Q: What is the starting design, and how does it sit on its target?

A: It is an 80-residue minibinder against a DUF2059 domain-containing protein from Tsuneonella suprasediminis.

Target: MEQAQAIVRIMFPPETREQTFAKTIDDMLGQFRRAMKVDSVPDAGLRKMLNDQFDAMPGLLMPTVREYLPQILDATALAYTHEYSLDELRHIRAFAETPAGSRYLQTSMKLLGDPAVAKVNEAYLEAIQKVQLAERERMQAEIVDYLKKHPDVAAKLQGNRVPSSNE

Starting binder: DFYVFLLFVILAEIFREFSLIYKEFNDDKEEAEDFEKFLEEVKEKLQDALRRGDDDEFFEVMEEFYTNDNFQKFKDFLHQ

Structure prediction before any mutation:
């Protein structure tokens, strides 16, 4: 635990940790705004409401994040003790205490947010969505074809939500 | 770890706001209620994965959310 806590302190120095978390939240919200295509929402009222809400979220979330930050860092250190032996933690700490090691650990989140990685992730999600939409369209076509061949079933589905005497 | 925790905190707030927008502006109130129930189910699954430290399950649930018909209907509603 002592070795793991030292590694986490190097990864998230007390003097910059809140700024790092605030930046990470901004990056995540930006990715969500782009994935939802908020700026392309046609209704100006909805578009403004969505943008205002996304703009306000960092300020709404940071007090809660700040309150739970010690618990998050302690949980991270504990996870390191579950994954690594004491001897491995000593070697990781020795690396973390080098200039290259400390920079590597402190920028790991930045690399996950790099535009090159985000672009591939967005392309992957778009590809999965296309497969899902094609499957939905295929299933809808099968349902339509079934209902054309079974007009009694179609009539029941269209007409029978309200209680009626025809049972 | 902390990335997954931050993602959960953000998603919980986003889910609350999307539910409110859909209920307010969607004339089909049953569809808005179905979306709200869907988001609560996703939130519970994400929270359970977070408690267990099961990051793989967390991202599997995220993939299910992102590809779900209820979420697609909400996106279509926004862009109509």
């Amino acid at each position: 635990m002592e070795q793991a806590q030292a590694i986490v302190r190097i990864m998230f120095p007390p003097e910059t940790r809140e700024q790092t978390f605030a930046k990470t939240i901004d990056d995540m919200l930006g990715q969500f705004r782009r994935a939802m295509k908020v700026d392309s929402v046609p209704d100006a009222g909805l578009r403004k409401m969505l943008n205002d809400q996304f703009d306000a979220m960092p300020g709404l979330l940071m007090p809660t994040v700040r309150e739970y930050l010690p618990q998050i860092l302690d949980a991270t250190a504990l996870a390191y003790t579950h994954e690594y032996s004491l001897d491995e933690l000593r070697h990781i700490r020795a690396f973390a205490e080098t200039p290259a090691g400390s920079r590597y650990l402190q920028t790991s989140m930045k690399l996950l947010g790099d535009p090159a990685v985000a672009k591939v992730n967005e392309a992957y999600l778009e590809a999965i969505q296309k497969v899902q939409l094609a499957e939905r369209e295929r299933m809808q076509a099968e349902i339509v074809d079934y209902l054309k061949k079974h007009p009694d079933v179609a009539a029941k589905l269209q007409g029978n939500r309200v209680p009626s005497s025809n049972e | 770890d902390f990335y997954v925790f931050l993602l959960f905190v953000i998603l919980a707030e986003i889910f609350r706001e999307f539910s409110l927008i859909y209920k307010e502006f969607n004339d089909d109130k049953e569809e808005a209620e179905d979306f709200e129930k869907f988001l609560e189910e996703v939130k519970e699954k994400l929270q359970d994965a977070l408690r267990r430290g099961d990051d793989d399950e967390f991202f599997e649930v995220m993939e299910e959310f992102y590809t779900n018909d209820n979420f697609q209907k909400f996106k279509d509603f926004l862009h109509q």

The binder's first helix lies along a helical, largely hydrophobic target surface that includes Phe21, Met28, Phe32, Phe54 and Leu61. Its fourth helix gathers around target Met36, and its third reaches target Leu125 and Gln129. All structures and binding effects here are computed, not measured, and may be mistaken.

Q: The first round tries I10F/F77L. What happens?

A: Predicted affinity falls sharply. Binder Ile10, in the first helix, nestles against target Ile25, Met28 and Leu29, while Phe77, in the fourth, only grazes target Leu46. The variant has no reliable modelled placement. A phenyl ring may be too bulky at position 10, but either change could be responsible.

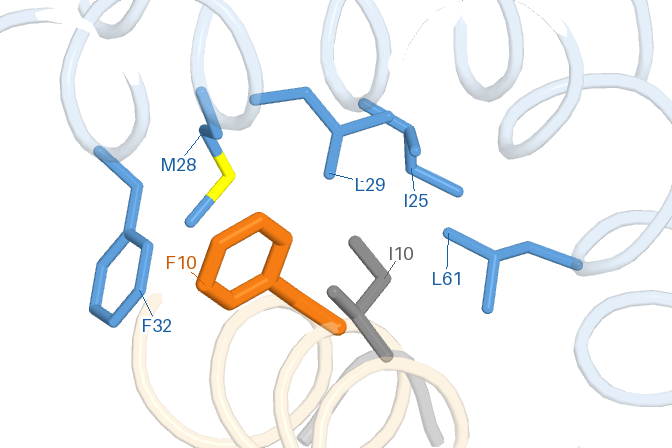
I10F beside target Ile25, Met28 and Leu29, with the old side chain gray, the new one orange and target residues blue. Dashes in these pictures mark polar contacts in a single prediction; the text counts only contacts that most of the models share.

Q: What about L11P/H79N?

A: It gives a large predicted loss, again without a trustworthy pose. Binder Leu11 only brushes target Phe32, but proline there probably disrupts the first helix. Replacing His79 also removes a ring that hydrogen-bonds to the backbone of target Met36 and rests against Lys37, Ser40 and Val41.

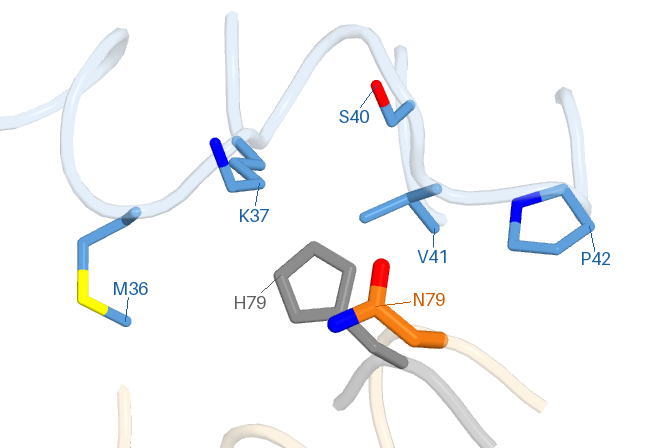
H79N with target Met36, Lys37, Ser40 and Val41.

Q: And E13Q/E17L, in the first helix?

A: Predicted affinity is essentially unchanged. Gln13 keeps the glutamate's contacts with target Met57 and Leu61 and adds Leu60. Leu17 stays against target Gln53 and adds Met57. Together, the extra contacts bring no evident benefit.

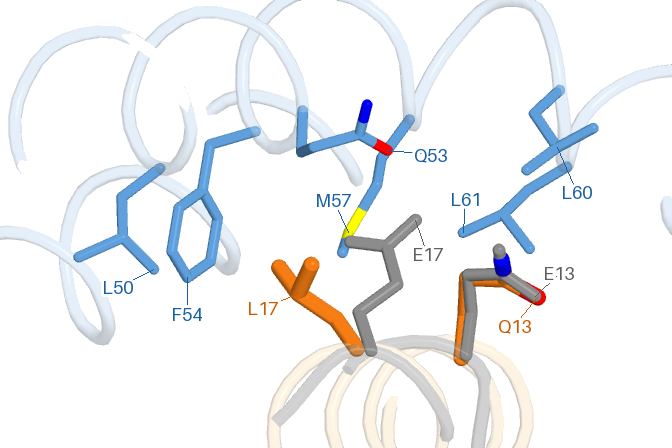
E13Q/E17L near target Gln53, Met57, Leu60 and Leu61.

Q: How does Y3S/K75S fare?

A: The pair is computed to be strongly unfavorable. Binder Tyr3 lies against target Met28, which serine hardly reaches, and Ser75 loses the lysine's contact with target Met36. Both short side chains plausibly leave hydrophobic surface uncovered, though their shares cannot be separated.

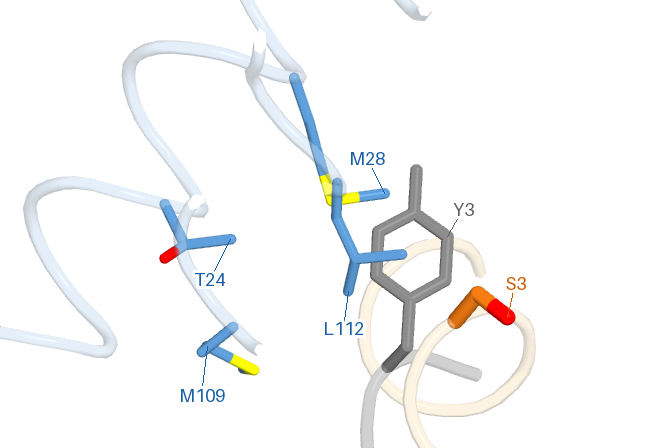
Y3S near target Thr24, Met28, Met109 and Leu112.

Q: What comes of F2Y/Q80W, at the binder's two ends?

A: The result is a predicted loss. Tyr2 keeps the phenylalanine's contacts with target Phe12 and Met109 but loses Phe21. Where Gln80 skims target Pro42, tryptophan hydrogen-bonds to the backbone of Met36 and Lys37. However, binder Phe18 and Phe74 lose target Met36, and binder Leu78 loses target Leu50, so the new contacts may come at the expense of existing packing.

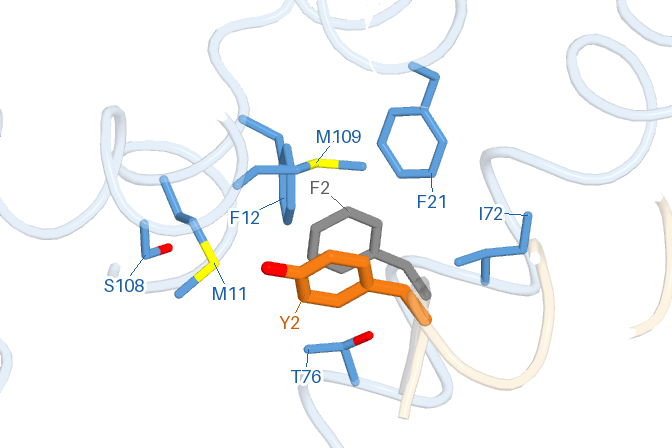
F2Y among target Phe12, Phe21 and Met109.

Q: What does E63I/D69S do?

A: It is computed to be neutral. In the third helix, Glu63 has no lasting target contact, and isoleucine just brushes target Ile128. In the fourth, Ser69 gives up the aspartate's salt bridge with target Arg136, which suggests that this charge pair is dispensable.

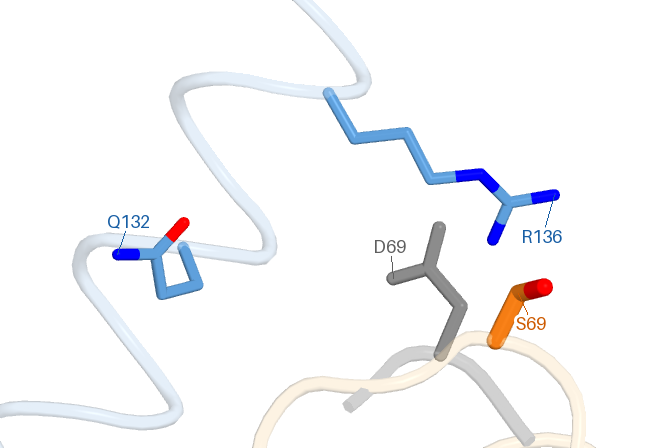
D69S beside target Gln132 and Arg136.

Q: And F5A/Q72T?

A: Predicted affinity falls steeply. Binder Phe5 leans on target Ile72, and binder Gln72 grazes target Arg136; neither replacement holds a contact. The binder shifts, losing packing with target Met49, Leu50 and Phe54. The ring may help seat the first helix, though it is not tested separately.

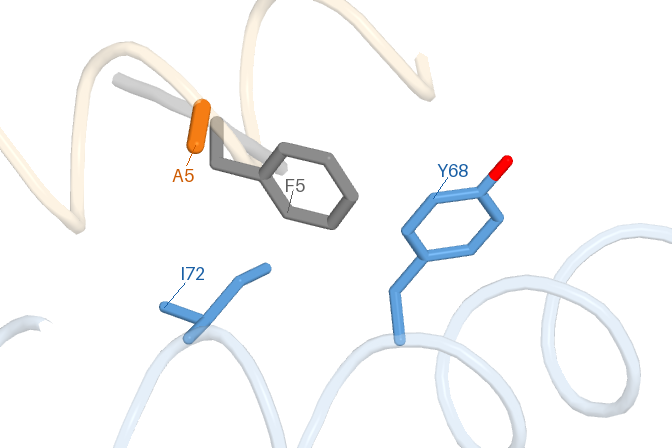
F5A near target Tyr68 and Ile72.

Q: What about F77Y alone?

A: It is computed to be unfavorable. Either ring makes only glancing contact with target Leu46, and a few contacts even appear elsewhere, so the contacts do not explain the result.

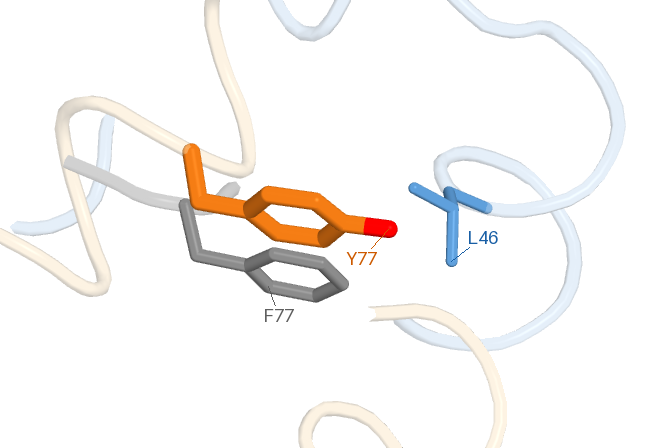
F77Y beside target Leu46.

Q: How does E17L/K75Q turn out?

A: It brings a predicted gain and becomes the template, the design that further changes build on. Leu17 again adds target Met57 to Gln53, a reasonable setting for a nonpolar side chain. Gln75 keeps the contact with target Met36, and its amide hydrogen-bonds to target Gln129. Since E17L is neutral alongside E13Q, K75Q may matter more, but neither is isolated.

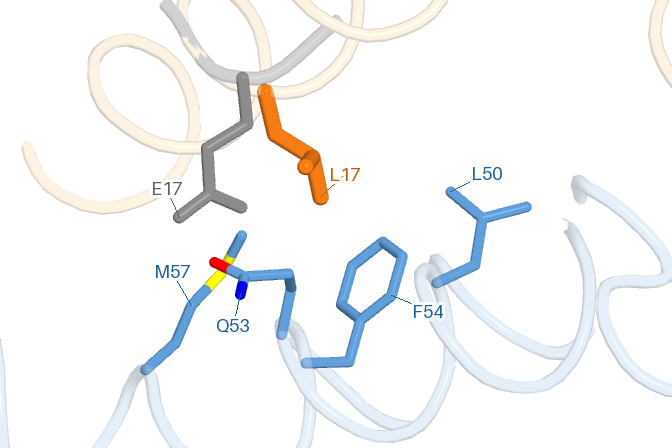
E17L with target Gln53, Phe54 and Met57.

Q: What does F2A do to that template?

A: Predicted affinity rises, and the change is carried forward. Binder Phe2 touches target Phe12, Phe21, Ile72, Leu73, Thr76 and Met109, whereas alanine keeps only Phe21. Binder Thr67 gains contact with target Gln129 as Gln75 loses its hydrogen bond there. The contacts do not explain the gain. An aromatic ring may crowd this site, which would also fit the F2Y round.

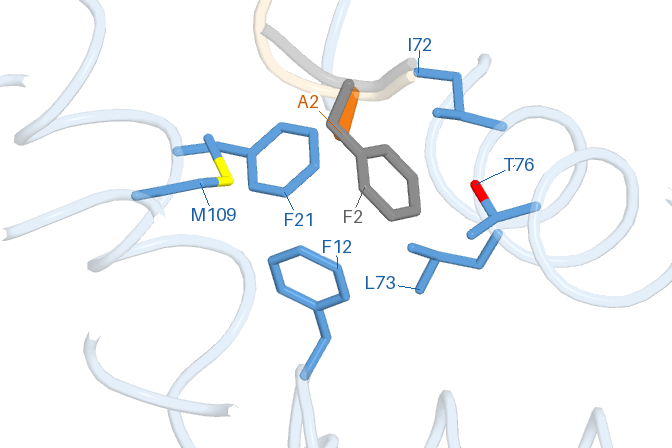
F2A surrounded by target Phe12, Phe21, Ile72 and Met109.

Q: And I10V/L20R?

A: This is a predicted gain, and both changes join the template. Val10 keeps target Ile25, Met28 and Leu29 and adds Phe32. Binder Ile14 now reaches target Leu29, and the Gln75 hydrogen bond returns. A smaller side chain may let the helix settle better, consistent with the loss in the I10F round. Position 20 has no stable target contact before or after, but arginine could still contribute.

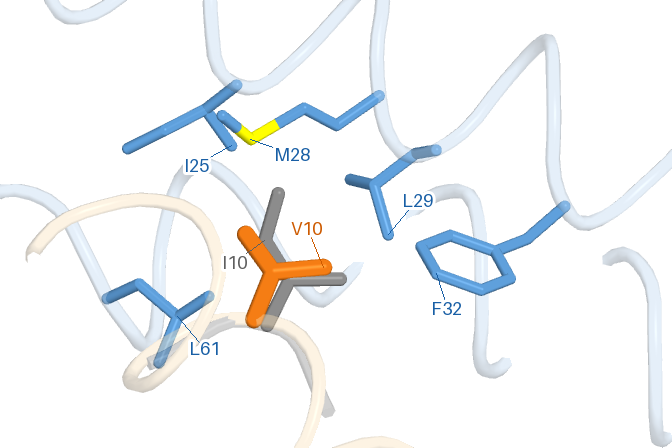
I10V against target Ile25, Met28, Leu29 and Phe32.

Q: What follows from Y66F/K73D?

A: Predicted affinity holds level, so the template stays. Binder Phe66 keeps the tyrosine's contact with target Leu125, adds Phe32, and hydrogen-bonds through its backbone to Gln129. Asp73 forms a salt bridge with target Arg136, where lysine has no steady partner. Meanwhile, binder Phe18 loses target Phe54, and Gln75 trades its bond to target Gln129 for one to the Met36 backbone.

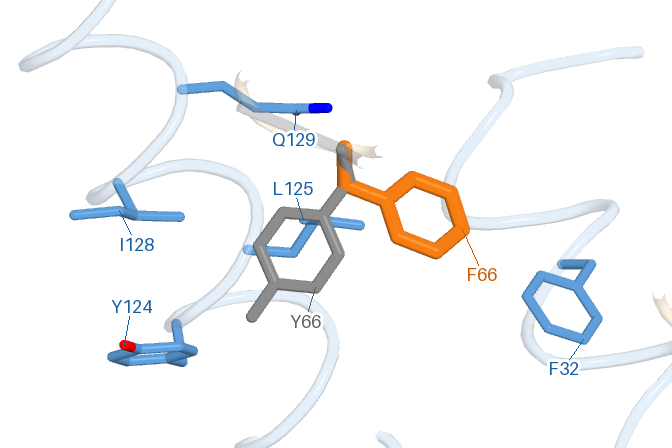
Y66F near target Phe32, Leu125 and Gln129.

Q: And Y66F by itself?

A: It is computed to be neutral, with the same contacts exchanged apart from the salt bridge. The comparison suggests that neither the tyrosine hydroxyl nor pairing with target Arg136 adds much.

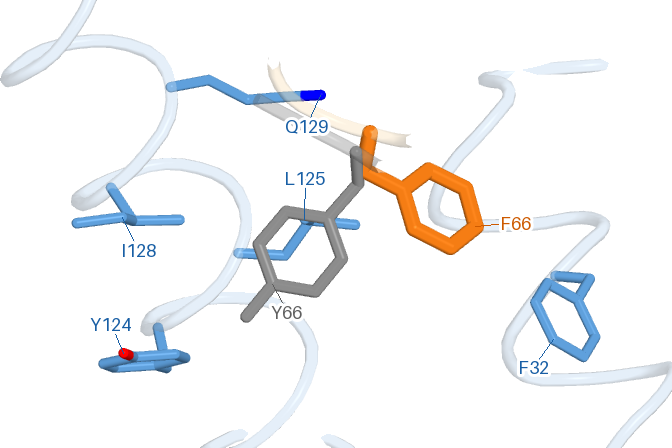
Y66F with target Phe32, Tyr124, Leu125 and Gln129.

Q: What about S19A/T67G?

A: There is no clear predicted gain or loss. Binder position 19 stays clear of the target as either residue. Thr67, in the third helix, rests on target Ile128 and Gln132, while glycine only skims Gln132, so that packing appears to matter little.

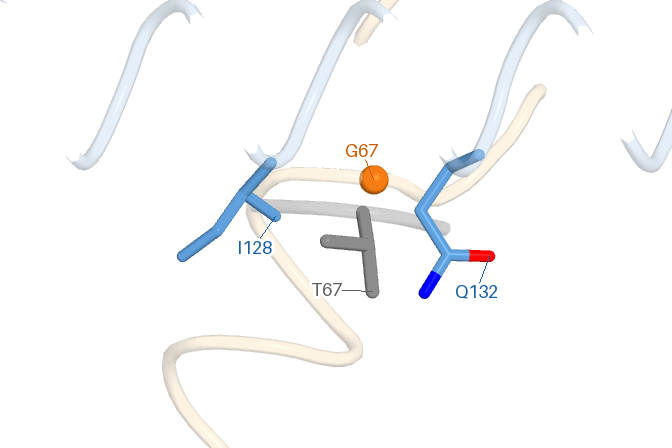
T67G beside target Ile128 and Gln132.

Q: How does I14L compare?

A: Predicted affinity stays about the same. Leucine keeps target Phe32, Phe54 and Met57 but loses Leu29, and binder Leu17, Phe18 and Phe71 each give up some packing. This hydrophobic patch seems to accept either shape.

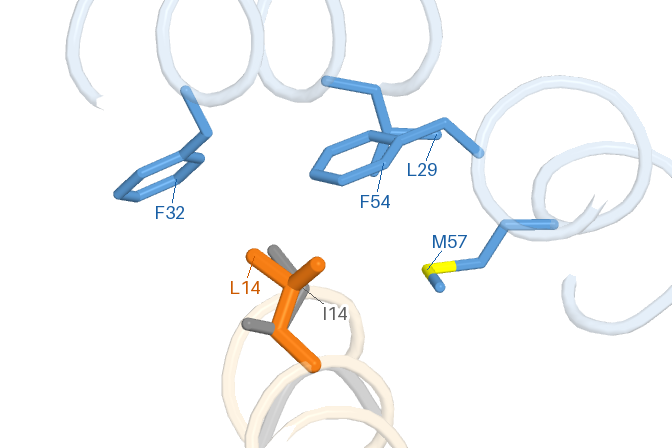
I14L among target Leu29, Phe32, Phe54 and Met57.

Q: And Y66F/T67G together?

A: The combination leaves predicted affinity where it is. Phe66 touches target Phe32 and Leu125, Gly67 is almost out of reach of target Ile128 and Gln132, and binder Phe18 again loses target Phe54. The template is retained.

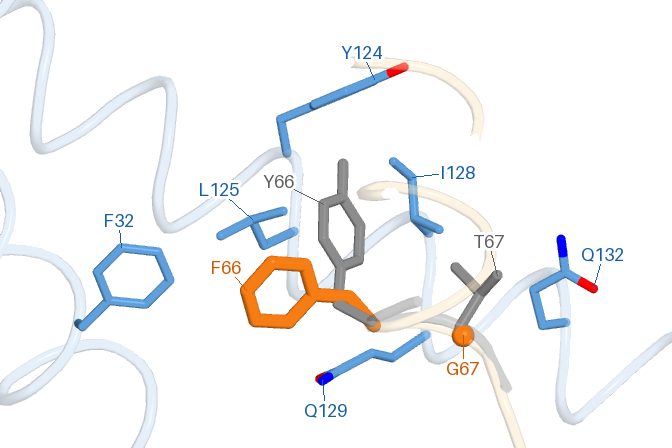
Y66F/T67G near target Phe32, Leu125, Ile128 and Gln132.

Q: Which design is best overall?

A: It is the template carrying F2A/I10V/E17L/L20R/K75Q, with a large predicted gain over the start and a confidently modelled interface.

Final binder: DAYVFLLFVVLAEIFRLFSRIYKEFNDDKEEAEDFEKFLEEVKEKLQDALRRGDDDEFFEVMEEFYTNDNFQKFQDFLHQ

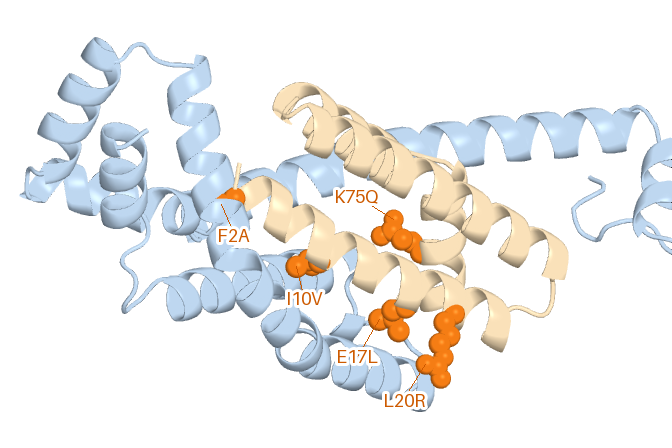
The final complex, with the target pale blue, the binder pale orange and side chains that differ from the start as orange spheres.

Q: What does this target want from a binder?

A: The predictions favor a mostly hydrophobic face along the binder's first helix. Leu6, Val9, Val10, Ile14, Leu17, Phe18, Ile21 and Phe25 cover a target surface running from Phe21 and Met28 past Phe32 and Phe54 to Leu46. Position 2 does best small, and position 14 accepts isoleucine or leucine. On the evidence of paired changes, the predictions also favor valine at 10 and aromatic rings at 3 and 5.

In the fourth helix, the favored design surrounds target Met36 with Phe71, Phe74, Gln75 and His79, and Gln75 also hydrogen-bonds to target Gln129. Salt bridges to target Arg136 and the tested changes at binder positions 66 and 67 make little computed difference.

The predictions argue against tyrosine at 77 and, less directly, against proline within the first helix, a bulky ring at 10, serine at 75, asparagine at 79 and tryptophan at 80. They favor a side chain that fits its site over one that merely touches more of the target.